# An antibody Fv against an HPt domain from Colwelliaceae

The surface covered by this antibody fragment lay where the two ends of the target chain, an HPt domain-containing protein from Colwelliaceae, came together. It combined an acidic stretch near the N-terminus, a hydrophobic patch and a basic C-terminal helix. All structures and binding effects described here were computed, not measured.

Target sequence: MDFLDDTLIEQYLDVLGFDVFLQTVALYVEQSSIYLQQLDQAIEQQDYAMWQESCHILKSASGNTGLKQVFSKAGELEYSTQEFTKLAQGLAELKQLNKVSIERIQKRLA

Starting Fv: VH: QVQLQQSGTELVMPGASVKMSCKASGYNFKKNRMHWVKQRPGQGLEWIGSIFPVKDKISHNEKFKGKATLTVDESSSTAYMQLSSLTSEDSAVYFCSRGVGGDGIMDYWGQGTSVTVSS VL: DIVLTQSPAILSVSPGERVSFSCRASQNINDELHWYQQRTNESPRLIIKYASESVSGIPSRFSGSGSGTDFTLSINSVESEDIADYYCQQTFTDSITFGGGTKLELK

Here is the predicted structure of the unmutated complex.
């Protein structure tokens, strides 16, 4: 699976142009750090509701930004029945996917 | 389907200039980079530079500054490279290639333009 | 500029053998290392991107691994159509560079 949804990104570039879409990516970078921190908190508090809500928001934000790997992984984690020790491992993977995806989309647009 | 069609073989004299073309089809020309790559007979690949039409951005390998000039005509979806002050070291096949993802990965290549500088 | 050193210069193998190509970068380039195949009298073609990511239309016998400075391209069972020159490329910096290439030939 590719990291970026090239079709969706080309559609955004057609409608918004490069400068506006770059601002959209910058907003995603800020917001994704907040939701990943909330997932850390959900593990610390053992709070499945906070976990599911934060995964859902990140899934939606990443999908709308064209980040396929983040979208897919957040979706896997949203309704997982695993214990939080396993979810913590999944969160580490999600953080890495997000870091790489941001680097890729920023480079795509540079 | 993506295609890059390059201009034909050039036989030129030392000191002259040559301008070759790369006509693109099957994708959004102005929203993707076009790269140029040199390959001397029996040798490897050497990046010359790129042009990103939508951003009006040109990048050059330092070795080719002053040697290669990169331009585009967006209305015809055609990229051009002009080589100046030709010497025998410029005898090579020159490829155009499309950048993917904006990061310099070259997923589609033209067929190459052979340039021979007479000795 | 980032120097990519490919070794060996020539690999001679029999059909069906596993073969590995080495590319070493002069500095950390994360995963921004890509592999190209060039058959005689043909244009290069992209076979692996981002060190290990598959490319549509490329046989599954091709795989890549590595990160940082040391990268490997592998063909798990060489076929006669794989006879070509192989190049690594980095895109970590705006000054794109290629390795010197490795020629794959049949015994």
């Amino acid at each position: 699976m590719d990291f970026l949804d090239d079709t969706l990104i080309e559609q955004y570039l057609d409608v918004l142009g490069f400068d506006v879409f770059l601002q959209t990516v910058a907003l995603y970078v800020e917001q994704s750090s907040i939701y990943l921190q909330q997932l850390d908190q959900a593990i610390e508090q053992q709070d499945y509701a906070m976990w599911q809500e934060s995964c859902h928001i990140l899934k939606s934000a990443s999908g709308n930004t064209g980040l396929k790997q983040v979208f897919s992984k957040a979706g896997e984690l949203e309704y997982s029945t695993q214990e939080f020790t396993k979810l913590a491992q999944g969160l580490a993977e999600l953080k890495q996917l997000n870091k790489v995806s941001i680097e890729r989309i920023q480079k795509r647009l540079a | 389907q993506v295609q890059l069609q390059q201009s034909g073989t050039e036989l030129v004299m030392p000191g002259a200039s040559v301008k070759m073309s790369c006509k693109a089809s099957g994708y959004n020309f102005k929203k993707n980079r076009m790269h140029w790559v040199k390959q001397r007979p029996g040798q490897g690949l050497e990046w010359i530079g790129s042009i990103f039409p939508v951003k009006d951005k040109i990048s050059h390998n330092e070795k080719f500054k002053g040697k290669a000039t990169l331009t585009v005509d967006e209305s015809s979806s055609t990229a051009y490279m002009q080589l100046s002050s030709l010497t025998s070291e410029d005898s090579a096949v020159y490829f155009c290639s499309r950048g993917v993802g904006g990061d310099g990965i070259m997923d589609y290549w033209g067929q190459g333009t052979s340039v021979t500088v007479s000795s | 500029d980032i120097v990519l050193t490919q070794s060996p210069a020539i690999l001679s193998v029999s059909p069906g053998e596993r073969v590995s190509f080495s590319c070493r970068a002069s500095q950390n380039i994360n995963d921004e290392l890509h592999w190209y195949q060039q058959r005689t009298n043909e244009s290069p073609r992209l076979i692996i991107k981002y060190a290990s990511e598959s490319v549509s239309g490329i046989p599954s016998r091709f795989s890549g691994s590595g990160s940082g400075t040391d990268f490997t391209l592998s063909i798990n069972s060489v076929e006669s159509e794989d006879i070509a020159d192989y190049y690594c490329q980095q895109t970590f910096t705006d000054s794109i560079t290629f390795g010197g290439g490795t020629k794959l030939e049949l015994k």

Numbering is sequential along each chain rather than following an antibody scheme. Binder residues are labelled heavy or light; unlabelled residues belong to the target.

In the starting model, the heavy chain covered L13 and F18 and hydrogen-bonded to the backbone of L109 and A110. The light chain formed salt bridges with D2, R104 and K107. Each variant was built on the baseline, the best design up to that point, and compared with it.

## 1. Heavy G102R/light Y50F

Predicted binding for heavy G102R/light Y50F was weaker than for the baseline. Heavy G102, in CDR-H3, had grazed K107 and R108, while light Y50 lay against R104. The variant could not be placed reliably. An arginine beside two basic residues may have been repelled, but the lost tyrosine hydroxyl could also have mattered.

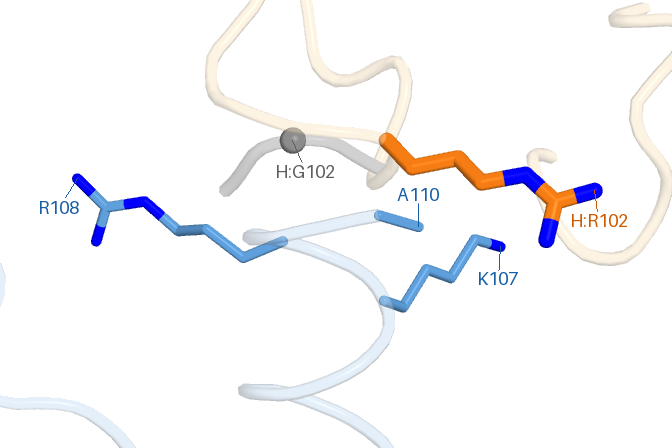
Heavy G102R near K107, R108 and A110, with the old side chain gray, the new one orange and target residues blue. The close-ups each come from a single predicted structure, whose polar contacts are dashed; a bond that most other predictions lack is treated as absent in the text.

## 2. Light E53W

Light E53W was judged worse than the baseline in the prediction. The CDR-L2 glutamate had rested on F3 and paired with R104, despite sitting near the like-charged D2. No dependable pose emerged with tryptophan. Losing the salt bridge, or adding so much bulk, probably outweighed any relief from repulsion.

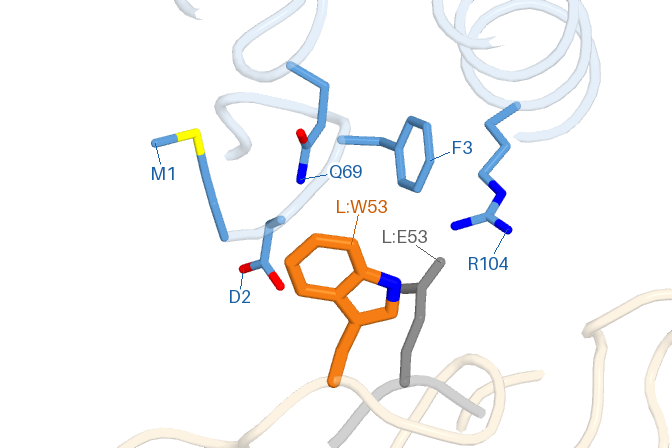
Light E53W with target M1, D2, F3, Q69 and R104.

## 3. Heavy R33G/light Y50F

Heavy R33G/light Y50F was predicted to reduce affinity. Glycine removed the CDR-H1 side chain that had hydrogen-bonded to the A110 backbone, and the ring against R104 again lost its hydroxyl. The pose was uncertain. Since light Y50F was never tested alone, its share of the loss remained unknown.

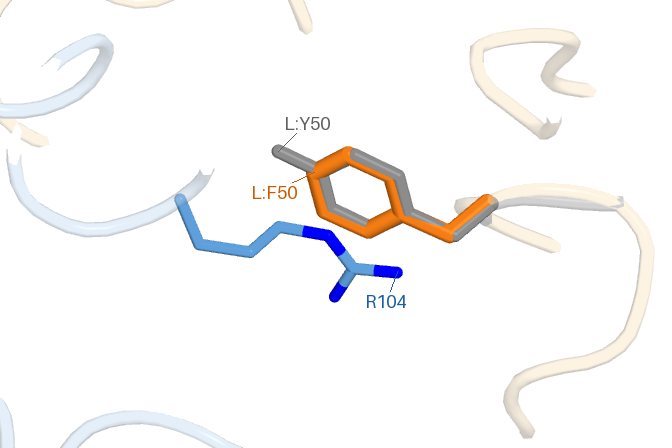
Light Y50F beside R104, with the variant superposed on the earlier design's pose.

## 4. Heavy K55V/light E53Y

Modelled binding for heavy K55V/light E53Y fell below the baseline. Heavy K55, in CDR-H2, had lain across F18 and A110 and hydrogen-bonded to the L109 backbone. Valine lacks that reach and donor group, and tyrosine cannot replace the light E53 salt bridge to R104. Either could explain the result, and there was no trustworthy pose to inspect.

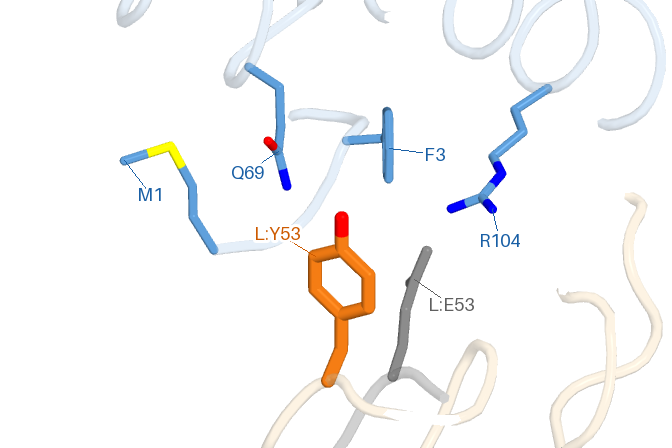
Light E53Y with target M1, F3, Q69 and R104.

## 5. Heavy G101S/light D31W

The prediction rated heavy G101S/light D31W worse than the baseline. Heavy G101, in CDR-H3, had only brushed K107 and R108; light D31, in CDR-L1, had formed a salt bridge with R104. The binding mode was again unresolved. The bulky tryptophan may have fitted poorly, though its effect could not be separated from the serine's.

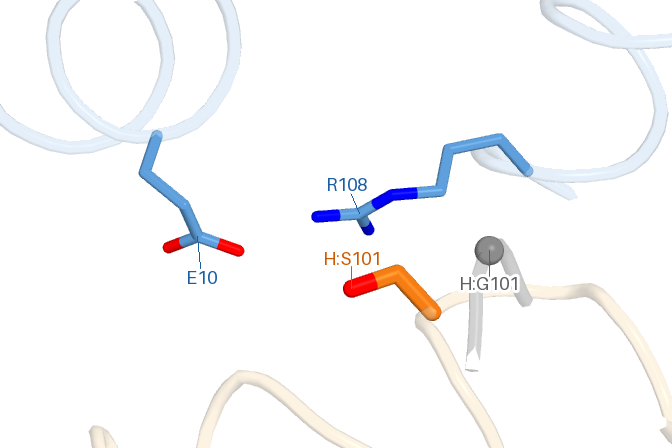
Heavy G101S near E10 and R108, with the variant overlaid on the earlier design's pose.

## 6. Heavy K31Y

Heavy K31Y was predicted to enhance affinity greatly. The CDR-H1 lysine had touched L13 and formed a salt bridge with D14. Tyrosine packed against both L13 and F18, hydrogen-bonded to the L13 backbone, and used its own backbone to bond with R108. Heavy F52 lost its contact with F18, and heavy K55 its bond to L109.

The hydrophobic patch apparently suited a ring with a polar tip better than a charged chain. This variant became the baseline.

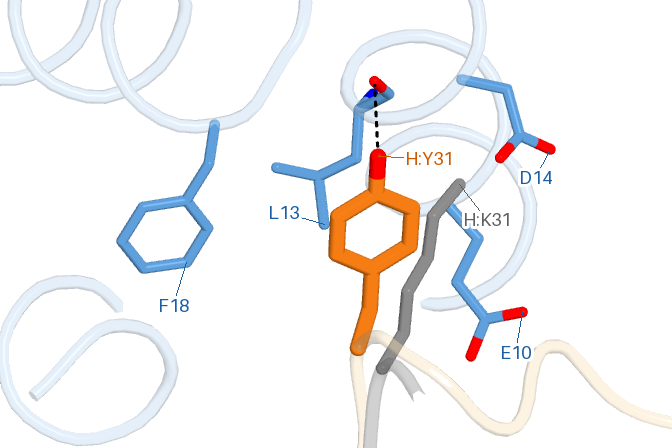
Heavy K31Y with target E10, L13, D14 and F18.

## 7. Light D31N

Computed binding for light D31N was about level with the baseline. The salt bridge to R104 gave way to a glancing contact, suggesting that this charge pair contributed little, perhaps because light E53 also engaged R104. The mutation was not kept.

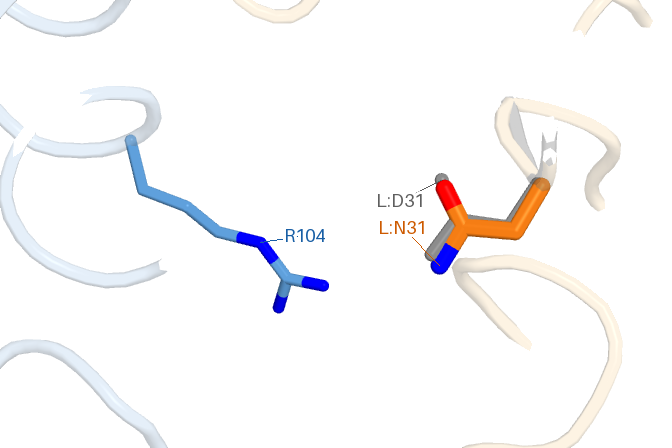
Light D31N beside target R104.

## 8. Heavy K55R/G101I

Against the baseline, heavy K55R/G101I was predicted to bind far better. Arginine preserved the lysine's packing on F18 and its hydrogen bond, by now to the A110 backbone. Isoleucine, where glycine had scarcely reached R108, packed against I9, E10, L13 and R108. Nearby, heavy V100 gained contact with D6, and heavy D103 packed and formed a salt bridge with R108. The heavy Y31 bond to R108 and the heavy F52 contact with A110 disappeared.

Filling the space between the target's helices offered a plausible explanation, although this pair could not apportion the credit. Both mutations were carried forward.

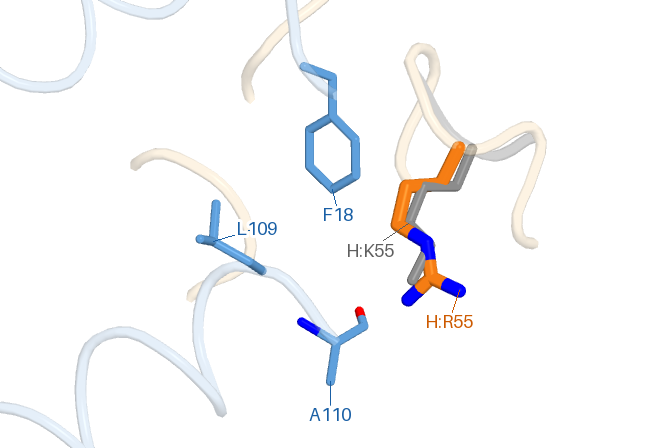
Heavy K55R with target F18, L109 and A110.

## 9. Heavy V54L

Heavy V54L was affinity-neutral in the prediction. This CDR-H2 position traded packing on F18 for packing on L13, and heavy Y31 gained a hydrogen bond to D14. One hydrophobic contact seemed as good as the other, and the baseline kept valine.

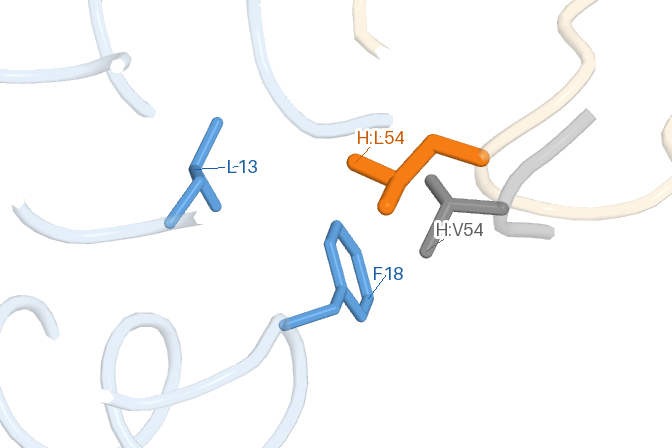
Heavy V54L with target L13 and F18.

## 10. Heavy I101N

Expected binding for heavy I101N was far below the baseline. Asparagine gave up the isoleucine's packing and only skimmed L4, D6 and R108. Heavy V100 lost D6, while heavy G102 and D103 lost contacts with R108. New hydrogen bonds from heavy Y31 and R33 to the C-terminal helix did not compensate. This single mutation pointed to hydrophobic packing at heavy 101 as a major support of the interface.

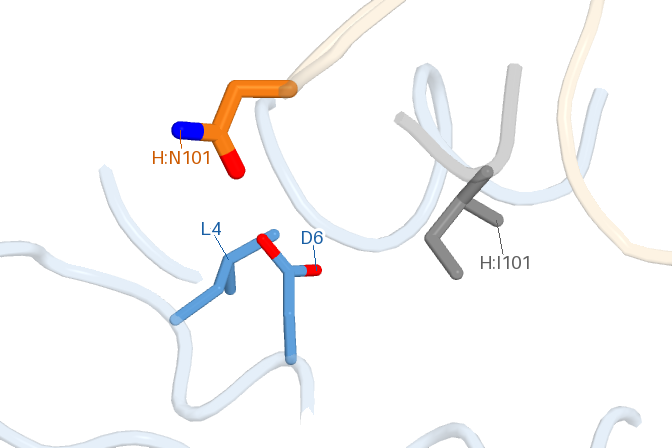
Heavy I101N near L4 and D6, with the previous binder superposed on the new pose.

## 11. Heavy N32S/light D31E

Heavy N32S/light D31E was judged better than the baseline in the prediction. Heavy N32, in CDR-H1, had hydrogen-bonded to E10, whereas serine made no consistent contact. Light E31 only grazed R104, losing the aspartate's salt bridge. Elsewhere, heavy N28 gained packing and a backbone hydrogen bond with E10, heavy F52 settled against L109, and heavy G102 lost its backbone bond to R108.

The mutated residues' own contacts did not explain the gain; a small shift of the loops might have. Both mutations entered the baseline.

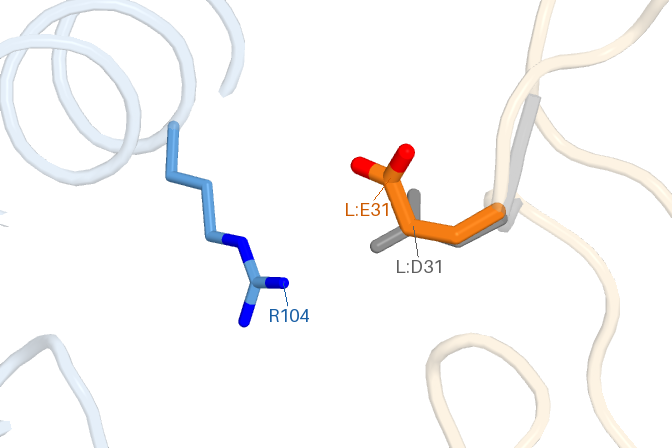
Light D31E beside target R104.

## 12. Heavy F52H/I101V

Heavy F52H/I101V was predicted to reduce affinity sharply. In CDR-H2, histidine lost the phenylalanine's packing on L109 and hardly reached F18 and A110. Valine lost I9, E10 and L13, merely brushing L4. Heavy N28 also let go of E10, and heavy V54 of F18. Side-chain length may matter at heavy 101 as well as hydrophobicity, but the more polar ring at heavy 52 could share the blame.

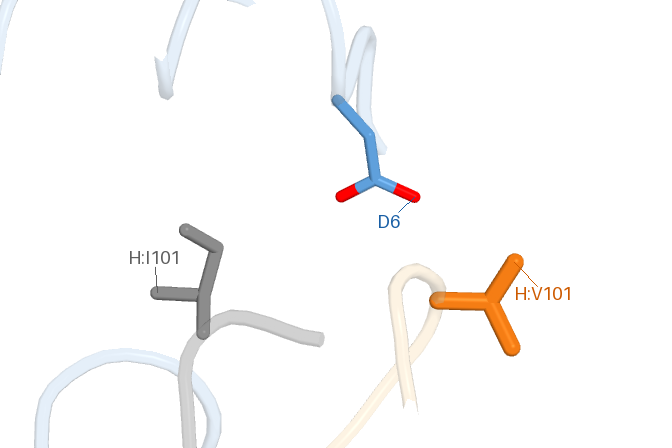
Heavy I101V near D6, with the previous binder overlaid on the new pose.

## 13. Heavy D103K

Predicted binding for heavy D103K was much weaker than for the baseline. The CDR-H3 aspartate had packed and paired with R108; lysine lay against K107 instead. Heavy V100 lost D6 and heavy I101 lost I9 and E10, although heavy Y31 gained a contact with R108, and heavy R33 and F52 with A110. Reversing the charge beside a basic helix probably displaced the loop and spoiled its packing.

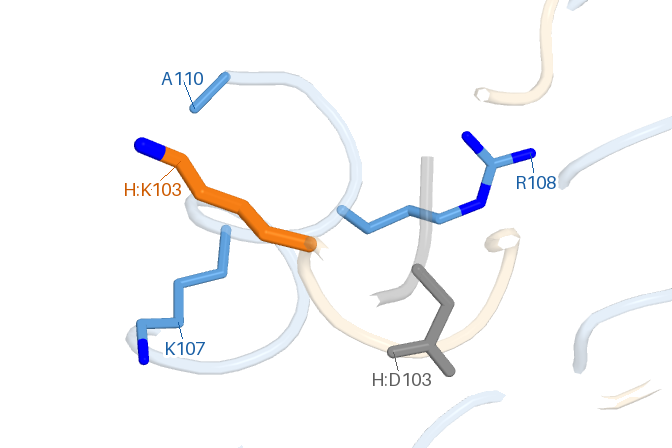
Heavy D103K with target K107, R108 and A110.

## 14. Heavy N28Y

The prediction rated heavy N28Y roughly equivalent to the baseline. This CDR-H1 asparagine had packed on E10 and hydrogen-bonded to E10 and D14. Tyrosine packed against both without those bonds, and heavy R55 lost its packing on A110. Broader contact seemingly offset the losses, and asparagine stayed.

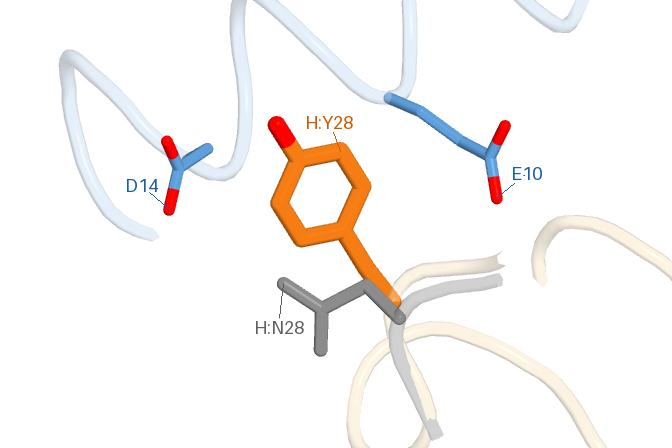
Heavy N28Y with target E10 and D14.

## 15. Light E32S

Light E32S was affinity-reducing in the prediction. The CDR-L1 glutamate had formed a salt bridge with K107, while serine made no lasting contact, and heavy F52 slipped off L109. Unlike the charge pair at neighbouring light 31, this one appeared to matter, and the glutamate was retained.

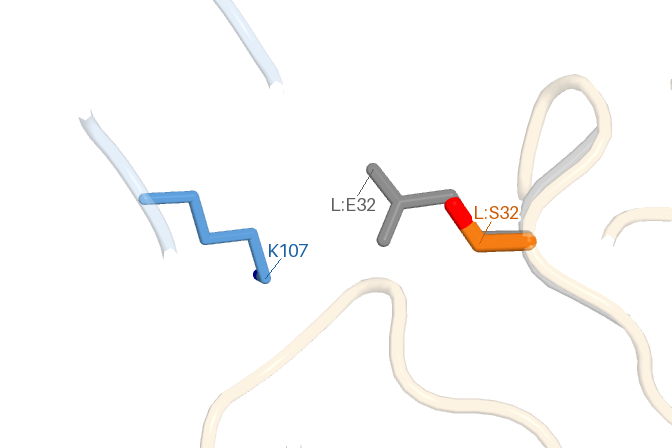
Light E32S beside target K107.

## The best design and what the target wants

The best design came from variant 11 and carried heavy K31Y/N32S/K55R/G101I and light D31E. It was predicted to bind far better than the starting Fv, with a confidently modelled interface.

Final Fv: VH: QVQLQQSGTELVMPGASVKMSCKASGYNFKYSRMHWVKQRPGQGLEWIGSIFPVRDKISHNEKFKGKATLTVDESSSTAYMQLSSLTSEDSAVYFCSRGVIGDGIMDYWGQGTSVTVSS VL: DIVLTQSPAILSVSPGERVSFSCRASQNINEELHWYQQRTNESPRLIIKYASESVSGIPSRFSGSGSGTDFTLSINSVESEDIADYYCQQTFTDSITFGGGTKLELK

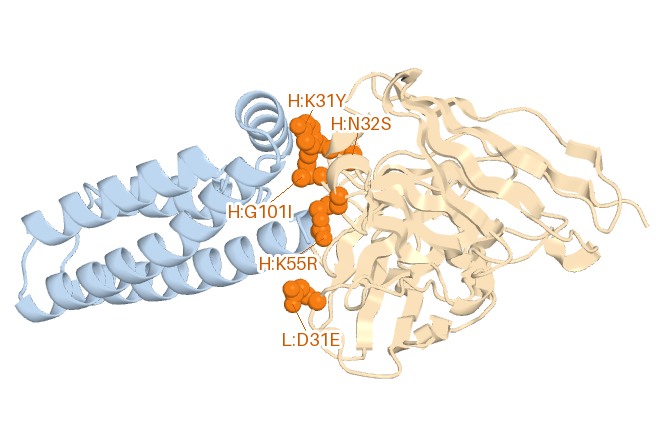
The final complex, with the target pale blue, the binder pale orange and side chains that differ from the start as orange spheres.

The predictions favored hydrophobic coverage of the patch around L13: tyrosine at heavy 31 against L13 and F18, and isoleucine at heavy 101 against I9, E10 and L13. The best design also had phenylalanine at heavy 52 on L109 and a long hydrogen-bond donor at heavy 55 reaching the C-terminal backbone, though neither was tested alone.

Along the basic helix, they favored acidic side chains at heavy 103 for R108, light 32 for K107 and light 53 for R104. Heavy 28, heavy 54 and light 31 tolerated the single substitutions tried. The changes to avoid, on these predictions, were a polar or possibly a shorter residue at heavy 101, a positive charge at heavy 103, loss of the light 32 carboxylate and a bulky aromatic at light 53.